Swapping residues in a nanobody against bacteriohemerythrin

The target is bacteriohemerythrin from a Rhodospirillaceae bacterium: MEWKLEYSVGDEDLDRDHMSILNALDRVKKAQKNNLEDDFIGILLTQLVEYVDGHFAKEEEYMAKIGFPGLAEHHDRHVEMKAELIRQRGEFLKDGKANFDELTPFLNDWWEKHILEADMDYKLYAESNL

The starting binder is a nanobody (VHH) of 124 residues: DVQLVESGGGLVQPGGSLRLSCAYSGSIYSNSFIDWYRQAPGKERELVAGILIRDGAYADSTNYADSVKGRFTISRDSAKNTVYLQMNSLKPEDTAVYYCNAFHINRGRLDDYWGQGTQVTVSS

Modelled complex:
Amino acid sequence: MEWKLEYSVGDEDLDRDHMSILNALDRVKKAQKNNLEDDFIGILLTQLVEYVDGHFAKEEEYMAKIGFPGLAEHHDRHVEMKAELIRQRGEFLKDGKANFDELTPFLNDWWEKHILEADMDYKLYAESNL
Amino acid sequence: DVQLVESGGGLVQPGGSLRLSCAYSGSIYSNSFIDWYRQAPGKERELVAGILIRDGAYADSTNYADSVKGRFTISRDSAKNTVYLQMNSLKPEDTAVYYCNAFHINRGRLDDYWGQGTQVTVSS
């Protein structure tokens, strides 16, 4: 997956995190495409979960800084999205390559939910109120 | 900070062999990926082979793209801080710039370091 201007949330540090997440997602998808071993992909997914946890905390700090009124709802969404990623990792660790066909569609949908749905709310707020 | 320097590229005839080296400087964390990618003109960069660095309790894991399985072998000499790609039975379609990549992520950091690349040309 490539970075697109429509992914920008208007903050350089958060955009850099999002580019890093895209890079990690692309590496998982390439590992899957090349039939790399399950522990390669399992370790990548585990590392992705840890990075996302730190990234979500940073986003919530940004939302607090700009006074975004939807912070509590967005936090609940972050909890759900992280749980979805952890659940998918758990299914992969359990079933391995038998789960490959489901992994890429999940990651694409997960990315779209994060960037194009969840994060647009605070981007639009910042543009209108700062 | 990690620096990667590739070497060993060159011109070779079909059926020939080359060994690429990736010398790395700096600290490599346990569970880091050191991978070889290649990019032919006008094409996307593609994964060729990878090695997952494990701590002393586990052996390193190696993986290969289907297009190179049985022909290429990735290995590591940790005493020399070097990863090798032995390329045998080379074909014209193996012609590309080969890049070494070191990749690791954790909660607070993503490390994605690339070398400058080394040219491999397979031509009669």
């Amino acid at each position: 997956m490539e970075w697109k201007l429509e992914y920008s949330v208007g903050d350089e540090d958060l955009d850099r995190d999002h580019m890093s997440i895209l890079n990690a997602l692309d590496r998982v998808k390439k590992a899957q495409k090349n039939n790399l071993e399950d522990d390669f992909i399992g370790i990548l997914l585990t590392q992705l979960v840890e990075y996302v946890d730190g990234h979500f905390a940073k986003e919530e700090e940004y939302m607090a800084k700009i006074g975004f009124p939807g912070l509590a709802e967005h936090h609940d969404r972050h909890v759900e999205m992280k749980a979805e990623l952890i659940r998918q990792r758990g299914e992969f660790l359990k079933d391995g390559k038998a789960n490959f066909d489901e992994l890429t569609p999940f990651l694409n949908d997960w990315w779209e939910k994060h960037i194009l749905e969840a994060d647009m709310d605070y981007k639009l707020y910042a543009e209108s109120n700062l | 900070d990690v620096q990667l320097v590739e070497s060993g590229g060159g011109l070779v005839q079909p059926g020939g062999s080359l060994r690429l080296s990736c010398a790395y400087s700096g600290s490599i964390y346990s569970n880091s990926f050191i991978d070889w990618y290649r990019q032919a003109p006008g094409k996307e960069r593609e994964l060729v082979a990878g090695i997952l660095i494990r701590d002393g309790a586990y052996a390193d894991s190696t993986n290969y793209a289907d297009s190179v399985k049985g022909r290429f072998t990735i290995s590591r000499d940790s005493a020399k801080n070097t990863v090798y790609l032995q390329m045998n039975s080379l074909k014209p379609e193996d012609t590309a710039v080969y890049y070494c990549n070191a990749f690791h992520i954790n909660r607070g950091r993503l490390d994605d370091y690339w070398g400058q690349g080394t040219q491999v040309t397979v031509s009669s």

The site is mostly helical and spans target residues S20 to A57. It offers a hydrophobic patch at F40, I43 and L44, a loop at N35 to E37, and polar or charged side chains at N23, R27, Q47 and D53. Numbering runs sequentially along each chain and follows no antibody scheme.

Every structure and outcome here is computed, and none is measured. Each round makes its swaps in the running best, which at first is the starting binder.

Round 1. Binder F33 in CDR1 rests against target F40, I43 and L44, and binder L52 in CDR2 meets the first two of these. Is this a worse binder after F33Y and L52D than the running best is? Prediction: Yes, it binds worse. No reliable bound arrangement emerges. Putting a hydroxyl and a negative charge against a hydrophobic patch is probably costly, since both groups must shed water there.

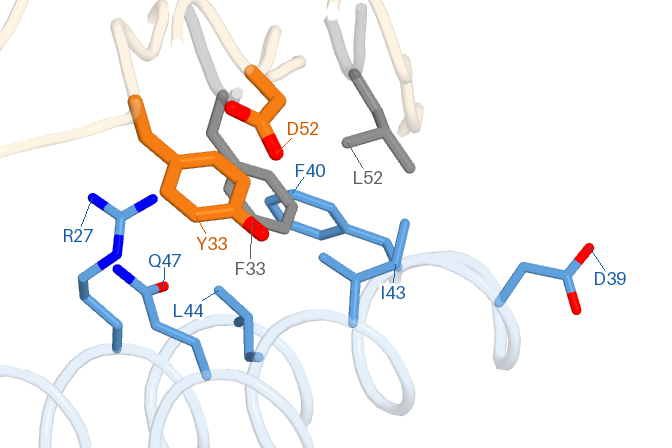
F33Y and L52D near target F40, I43 and L44, with old side chains gray, new ones orange and target residues blue. Here and below, any dashes link polar atoms that lie close in one sampled model; some don't hold up in repeat predictions, and the text doesn't count them.

Round 2. In CDR3, binder I105 lies against target Q47, while binder N106 grazes target E50 and Y51. Is it true that I105W and N106L would leave binding unaffected? Prediction: No, binding would drop. The variant cannot be placed with confidence. Tryptophan may be too bulky here, or leucine may suit the polar surroundings poorly.

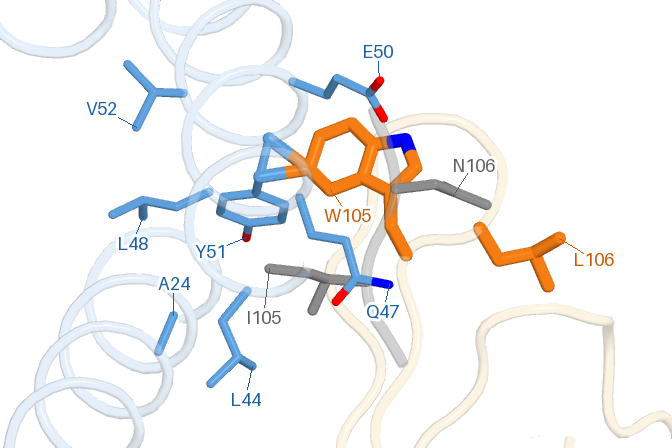
I105W and N106L near target Q47, E50 and Y51.

Round 3. Binder G50 in CDR2 just reaches target F40, and binder L52 covers target F40 and I43. Is G50R with L52A a gain or a loss for binding? Prediction: Seemingly a loss. The new contacts are uncertain. Arginine plausibly crowds a spot that has no side chain in the running best, while alanine offers less hydrophobic cover than leucine.

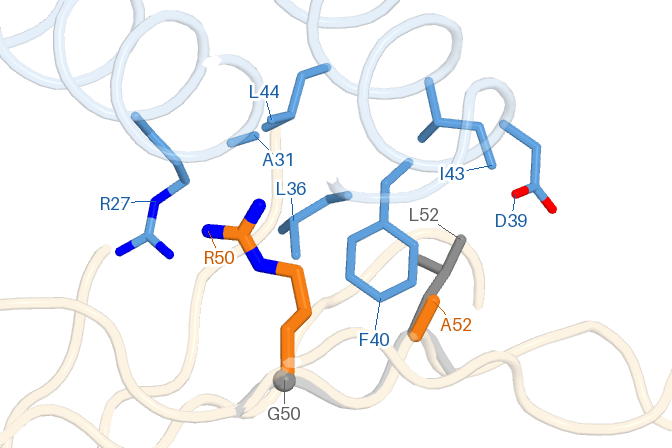
G50R and L52A, overlaid on the earlier design's pose, near target F40 and I43.

Round 4. Binder N31 in CDR1 touches target I43 and has a backbone hydrogen bond with target Q47. Binder D112 in CDR3 hydrogen-bonds to target N23 and forms a salt bridge with target R27. How would N31S and D112G change engagement with the target? Prediction: They weaken it. No dependable complex results. Glycine cannot make the salt bridge, which is a likely cost, though the shorter serine may also contribute.

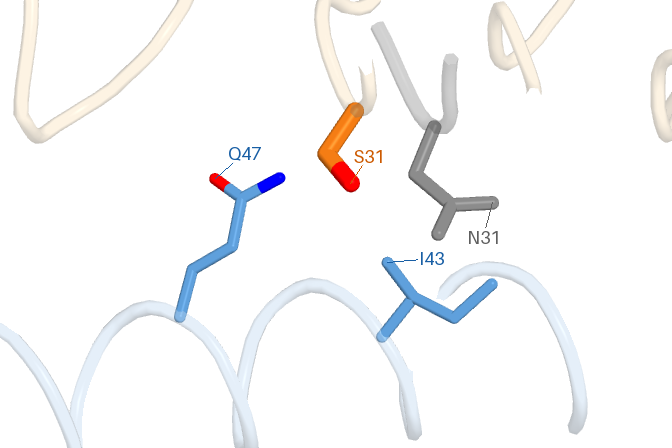
N31S beside target I43 and Q47.

Round 5. Binder L52 sits on target F40 and I43, and binder F103 in CDR3 meets target A24, R27 and L44. Does the variant with L52W and F103L gain or lose affinity compared with the running best? Prediction: It loses affinity. Its position on the target is unresolved. Tryptophan may overfill the space that leucine occupies, but this round alone cannot separate the swaps.

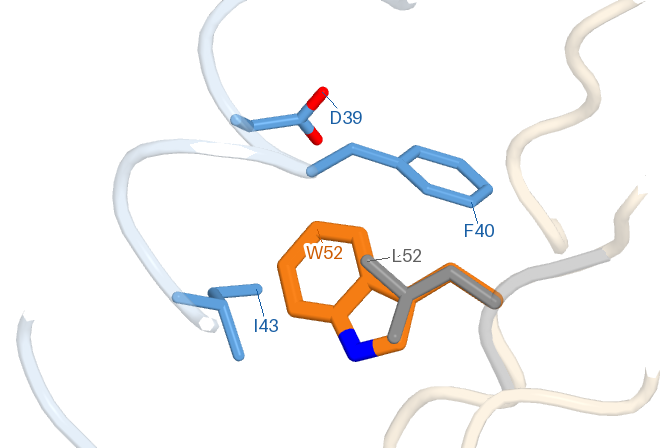
L52W, overlaid on the earlier design's pose, near target D39, F40 and I43.

Round 6. Binder N101 in CDR3 hydrogen-bonds to target R27, and binder I105 leans on target Q47. Is the binder worse after N101S and I105K? Prediction: Yes, it binds worse, so the starting binder remains the running best. There are no trustworthy new contacts to read. Serine may fall short of the arginine, and flexible, charged lysine may be a poor substitute for compact isoleucine.

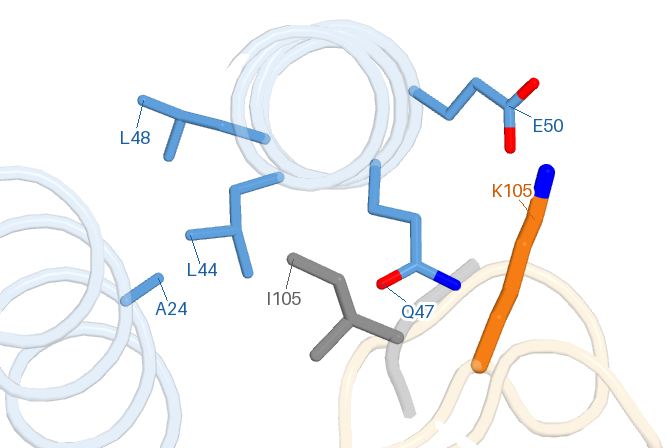
I105K near target L44, Q47 and E50.

Round 7. Farther along CDR3, binder R109 brushes target Y51, and binder L110 rests on target S20. Is it true that R109A and L110F would leave binding unaffected? Prediction: No, binding would rise greatly, and both swaps enter the running best. Binder F110 keeps the contact with target S20 and adds target N23 and Y51, while binder A109 still only skims that tyrosine. The broader aromatic surface is the likely reason, although removing the arginine may help too.

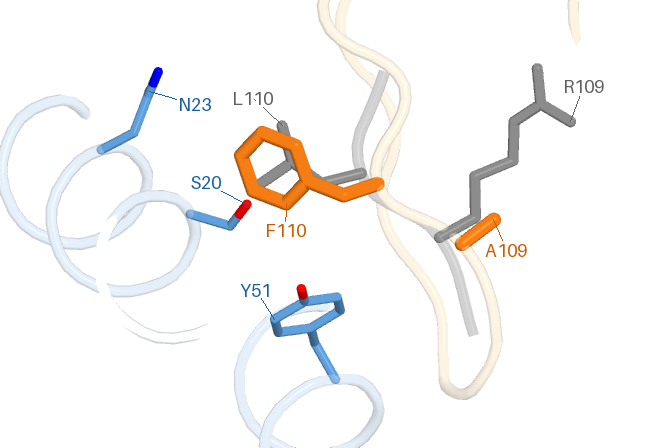
R109A and L110F with target S20, N23 and Y51.

Round 8. Binder N31 contacts target I43 and Q47, and binder N106 lies at the fringe of target E50 and Y51. Would you call N31L with N106L a gain or a loss for binding? Prediction: Seemingly a large loss. The variant finds no convincing placement. Small polar residues may suit these positions better than leucine. N106L also features in the loss in round 2, but it has a partner swap both times.

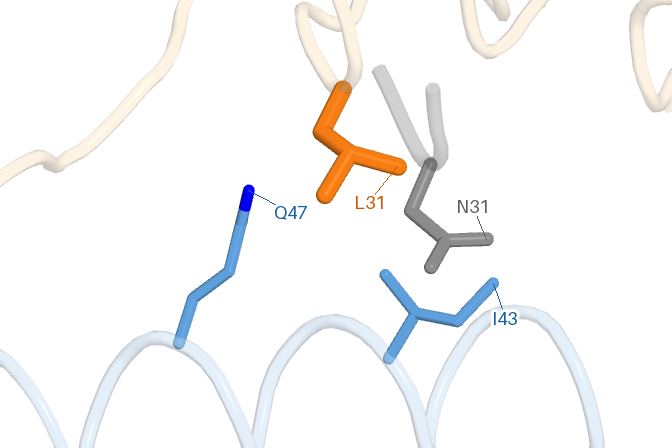
N31L beside target I43 and Q47.

Round 9. Binder F103 now lies against target R27 and L44. Binder I105 touches target Q47 and Y51, with a backbone hydrogen bond to the former. How would F103Q and I105Q change engagement with the target? Prediction: They weaken it sharply. The bound geometry is uncertain, but trading two hydrophobic side chains for polar amides probably undermines the fit of CDR3 against the helices.

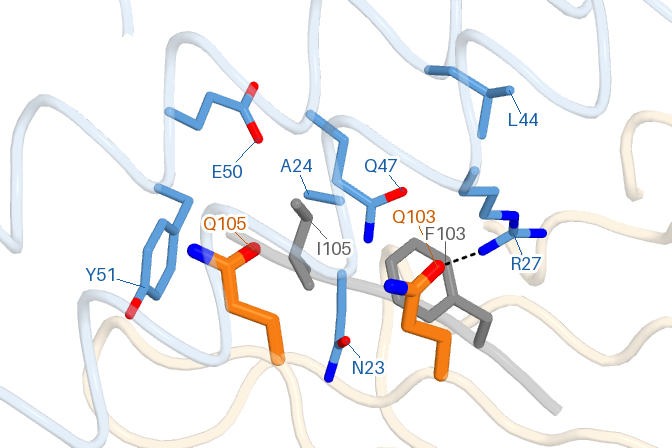
F103Q and I105Q near target R27, L44, Q47 and Y51.

Round 10. Binder F33 spans target F40, I43 and L44, while binder I51 in CDR2 hardly reaches target F40. Does the variant with F33L and I51Q gain or lose affinity? Prediction: It loses a great deal. Binder L33 keeps target F40 and L44 but lets go of I43, and binder Q51 remains marginal. Thinner cover of the hydrophobic patch is a plausible cause, and glutamine may also unsettle the base of CDR2.

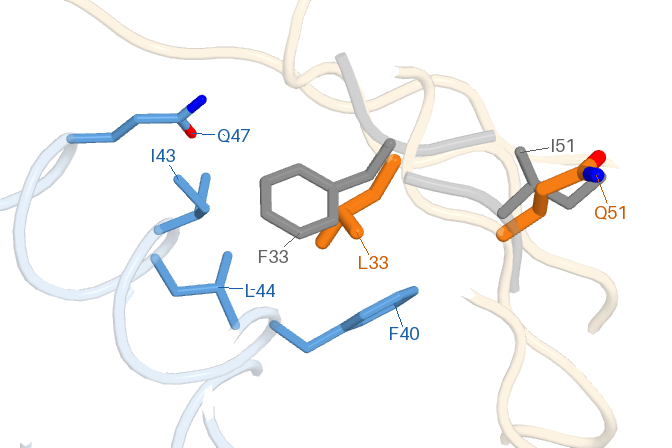
F33L and I51Q with target F40, I43 and L44.

Round 11. Binder F103 presses on target R27 and L44, and its CDR3 neighbour H104 hydrogen-bonds to target Q47. Is the binder worse after F103H and H104R than the running best is? Prediction: Yes, it binds far worse. No clear bound position is found. A more polar ring may suit target L44 poorly, and the long arginine may not reproduce the hydrogen bond.

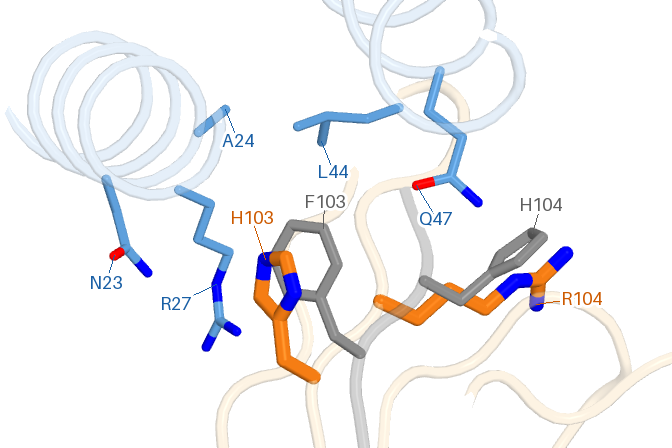
F103H and H104R near target R27, L44 and Q47.

Round 12. Binder G108 in CDR3 has no lasting target contact, and binder A109 only grazes target Y51. Is it true that G108D and A109S would leave binding unaffected? Prediction: No, binding would rise, and both swaps join the running best. Binder D108 gains no steady partner, and binder S109 touches target Y51 just as lightly, so the contacts do not explain the gain. An effect on the loop's shape or flexibility is one possibility.

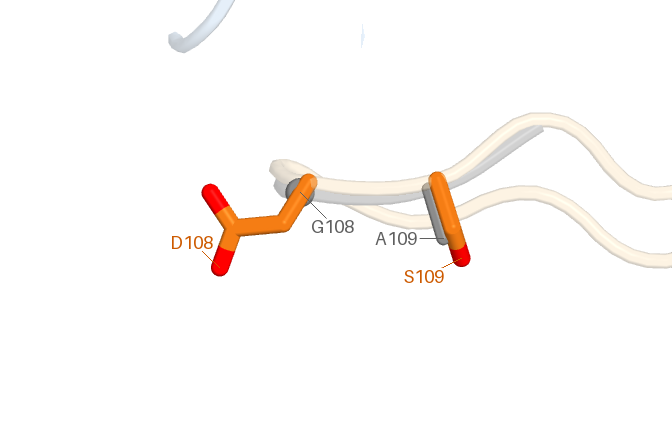
G108D and A109S, with no target residue near enough to draw.

Round 13. Neither binder I34 in CDR1 nor binder I53 in CDR2 keeps a contact with the target. Is I34L with I53V a gain or a loss for binding, in your view? Prediction: Seemingly neither; it is a wash, and the swaps are not kept. The new residues also stay off the target, and such conservative changes probably preserve the nanobody's own packing.

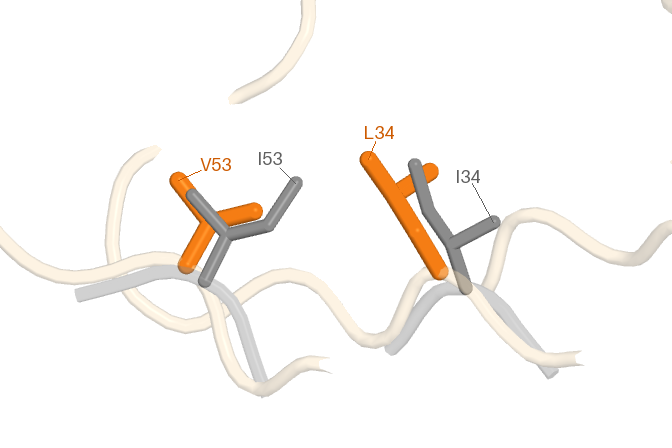
I34L and I53V, with no target residue within drawing range.

Round 14. Binder I53 has no steady target partner, whereas binder F103 meets target R27 and L44. How would I53V and F103L change engagement? Prediction: They leave it about unchanged, and the running best stands. Binder L103 keeps target R27 but loses L44. Elsewhere, binder F110 gains contact with target A24, and binder I105 loses its backbone hydrogen bond to target Q47. These shifts may offset one another. That leucine is tolerated here points toward L52W as the trouble in round 5, though CDR3 differs between the two rounds.

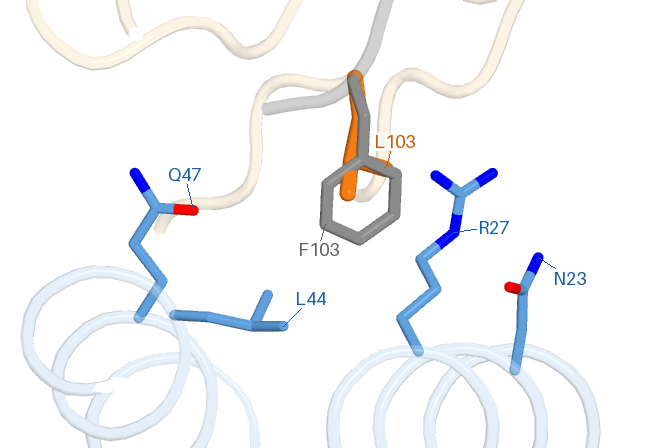
F103L near target R27, L44 and Q47.

Round 15. Binder F33 covers target F40, I43 and L44, and binder F110 covers target S20, N23 and Y51. Does the variant with F33G and F110W gain or lose affinity? Prediction: It loses affinity heavily. Its contacts cannot be assigned reliably. Glycine removes the whole ring from the hydrophobic patch, which probably does much of the damage, so the effect of tryptophan is unknown.

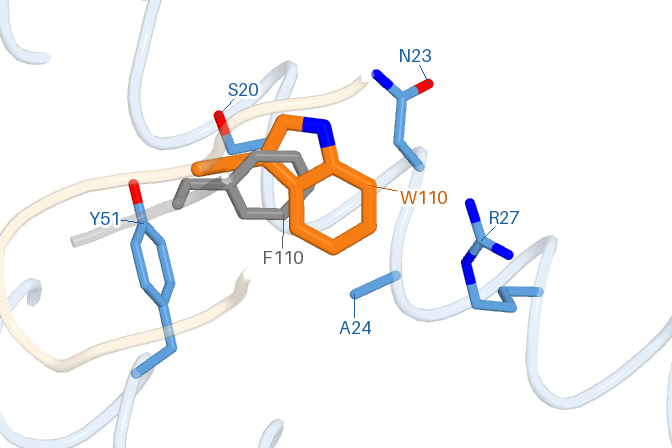
F110W near target S20, N23 and Y51.

Round 16. Binder F110 lies across target S20, N23 and Y51, and binder D112 bonds with target N23 and R27. Is the binder worse after F110V and D112E? Prediction: Yes, it binds far worse. Binder V110 loses target N23, while binder E112 retains both the hydrogen bond and the salt bridge. The backbone bond from binder I105 to target Q47 also goes, as it does without evident cost in round 14. The smaller surface of valine is a likely cause, though the longer glutamate could also shift the loop.

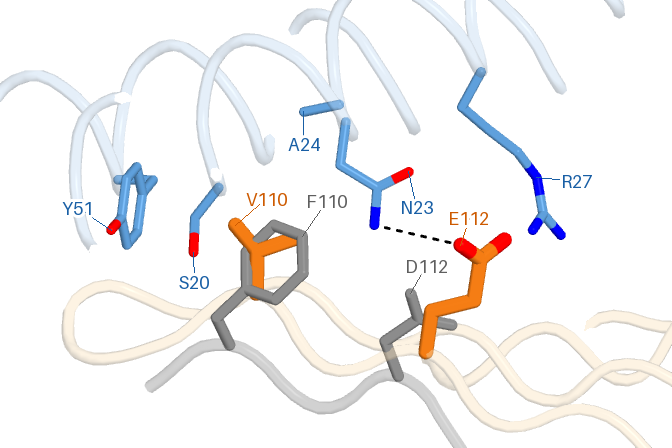
F110V and D112E with target S20, N23, R27 and Y51.

Round 17. Binder R54 in CDR2 forms a salt bridge with target D39 in the starting design but has no steady contact in the running best. Binder F103 still meets target R27 and L44. Is it true that R54N and F103Y would leave binding unaffected? Prediction: Yes, essentially unaffected, and neither swap is carried forward. Binder N54 stays off the target, and binder Y103 keeps the phenylalanine's contacts, which suggests that there is room for the hydroxyl.

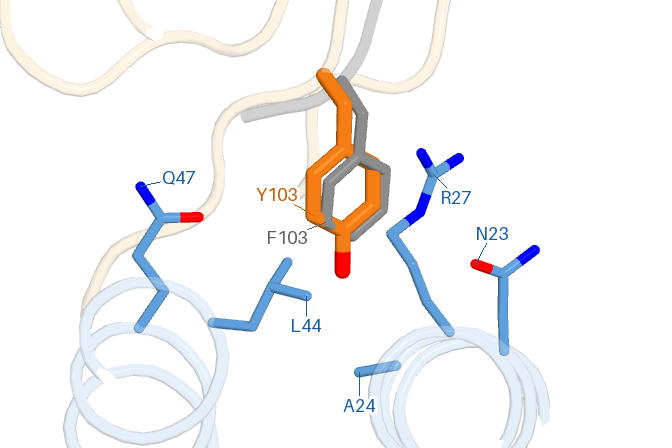
F103Y near target R27 and L44.

The best design overall comes from round 12 and differs from the start by G108D, R109S and L110F. It is predicted to bind far better than the starting binder, with moderate confidence in the modelled interface.

Its sequence is: DVQLVESGGGLVQPGGSLRLSCAYSGSIYSNSFIDWYRQAPGKERELVAGILIRDGAYADSTNYADSVKGRFTISRDSAKNTVYLQMNSLKPEDTAVYYCNAFHINRDSFDDYWGQGTQVTVSS

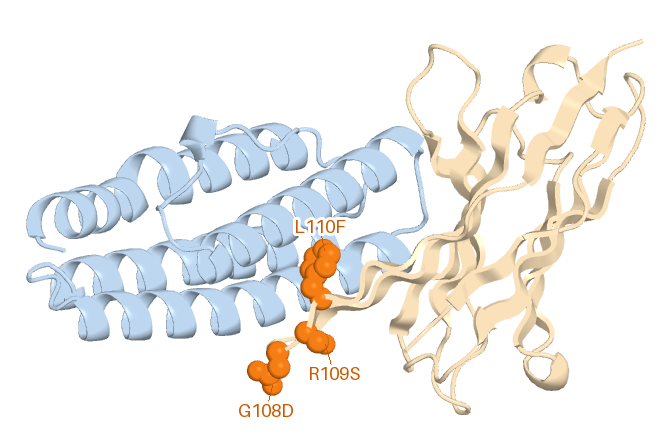
The whole final complex, with the target pale blue, the binder pale orange and the side chains that differ from the start as orange spheres.

What does this target want from a binder? The predictions favor well-fitted hydrophobic cover for target F40, I43 and L44, supplied by phenylalanine at binder position 33 and leucine at 52. In CDR3 they favor phenylalanine at 110, reaching target S20, N23 and Y51, and isoleucine at 105, against target Q47. Binder position 103 is more forgiving and accepts phenylalanine, tyrosine or leucine. Aspartate and serine at binder positions 108 and 109 are favored together, for reasons the contacts do not show.

Polar contacts surround this core in the best model. Binder N101 and D112 hold target R27, binder N31 bonds with target Q47, and binder R107 pairs with target D53. Binder framework residues L47, N63 and D66 meet the target loop, although no round tests them or R107.

The predictions argue against variants that shrink binder F33 or F110, put a charged, tiny or very bulky residue at 52, replace I105 with a polar or bulky one, make 103 much more polar, remove the acid at 112, or put leucine at 31 and 106. Because the swaps all come in pairs, each of these single-position lessons remains an inference.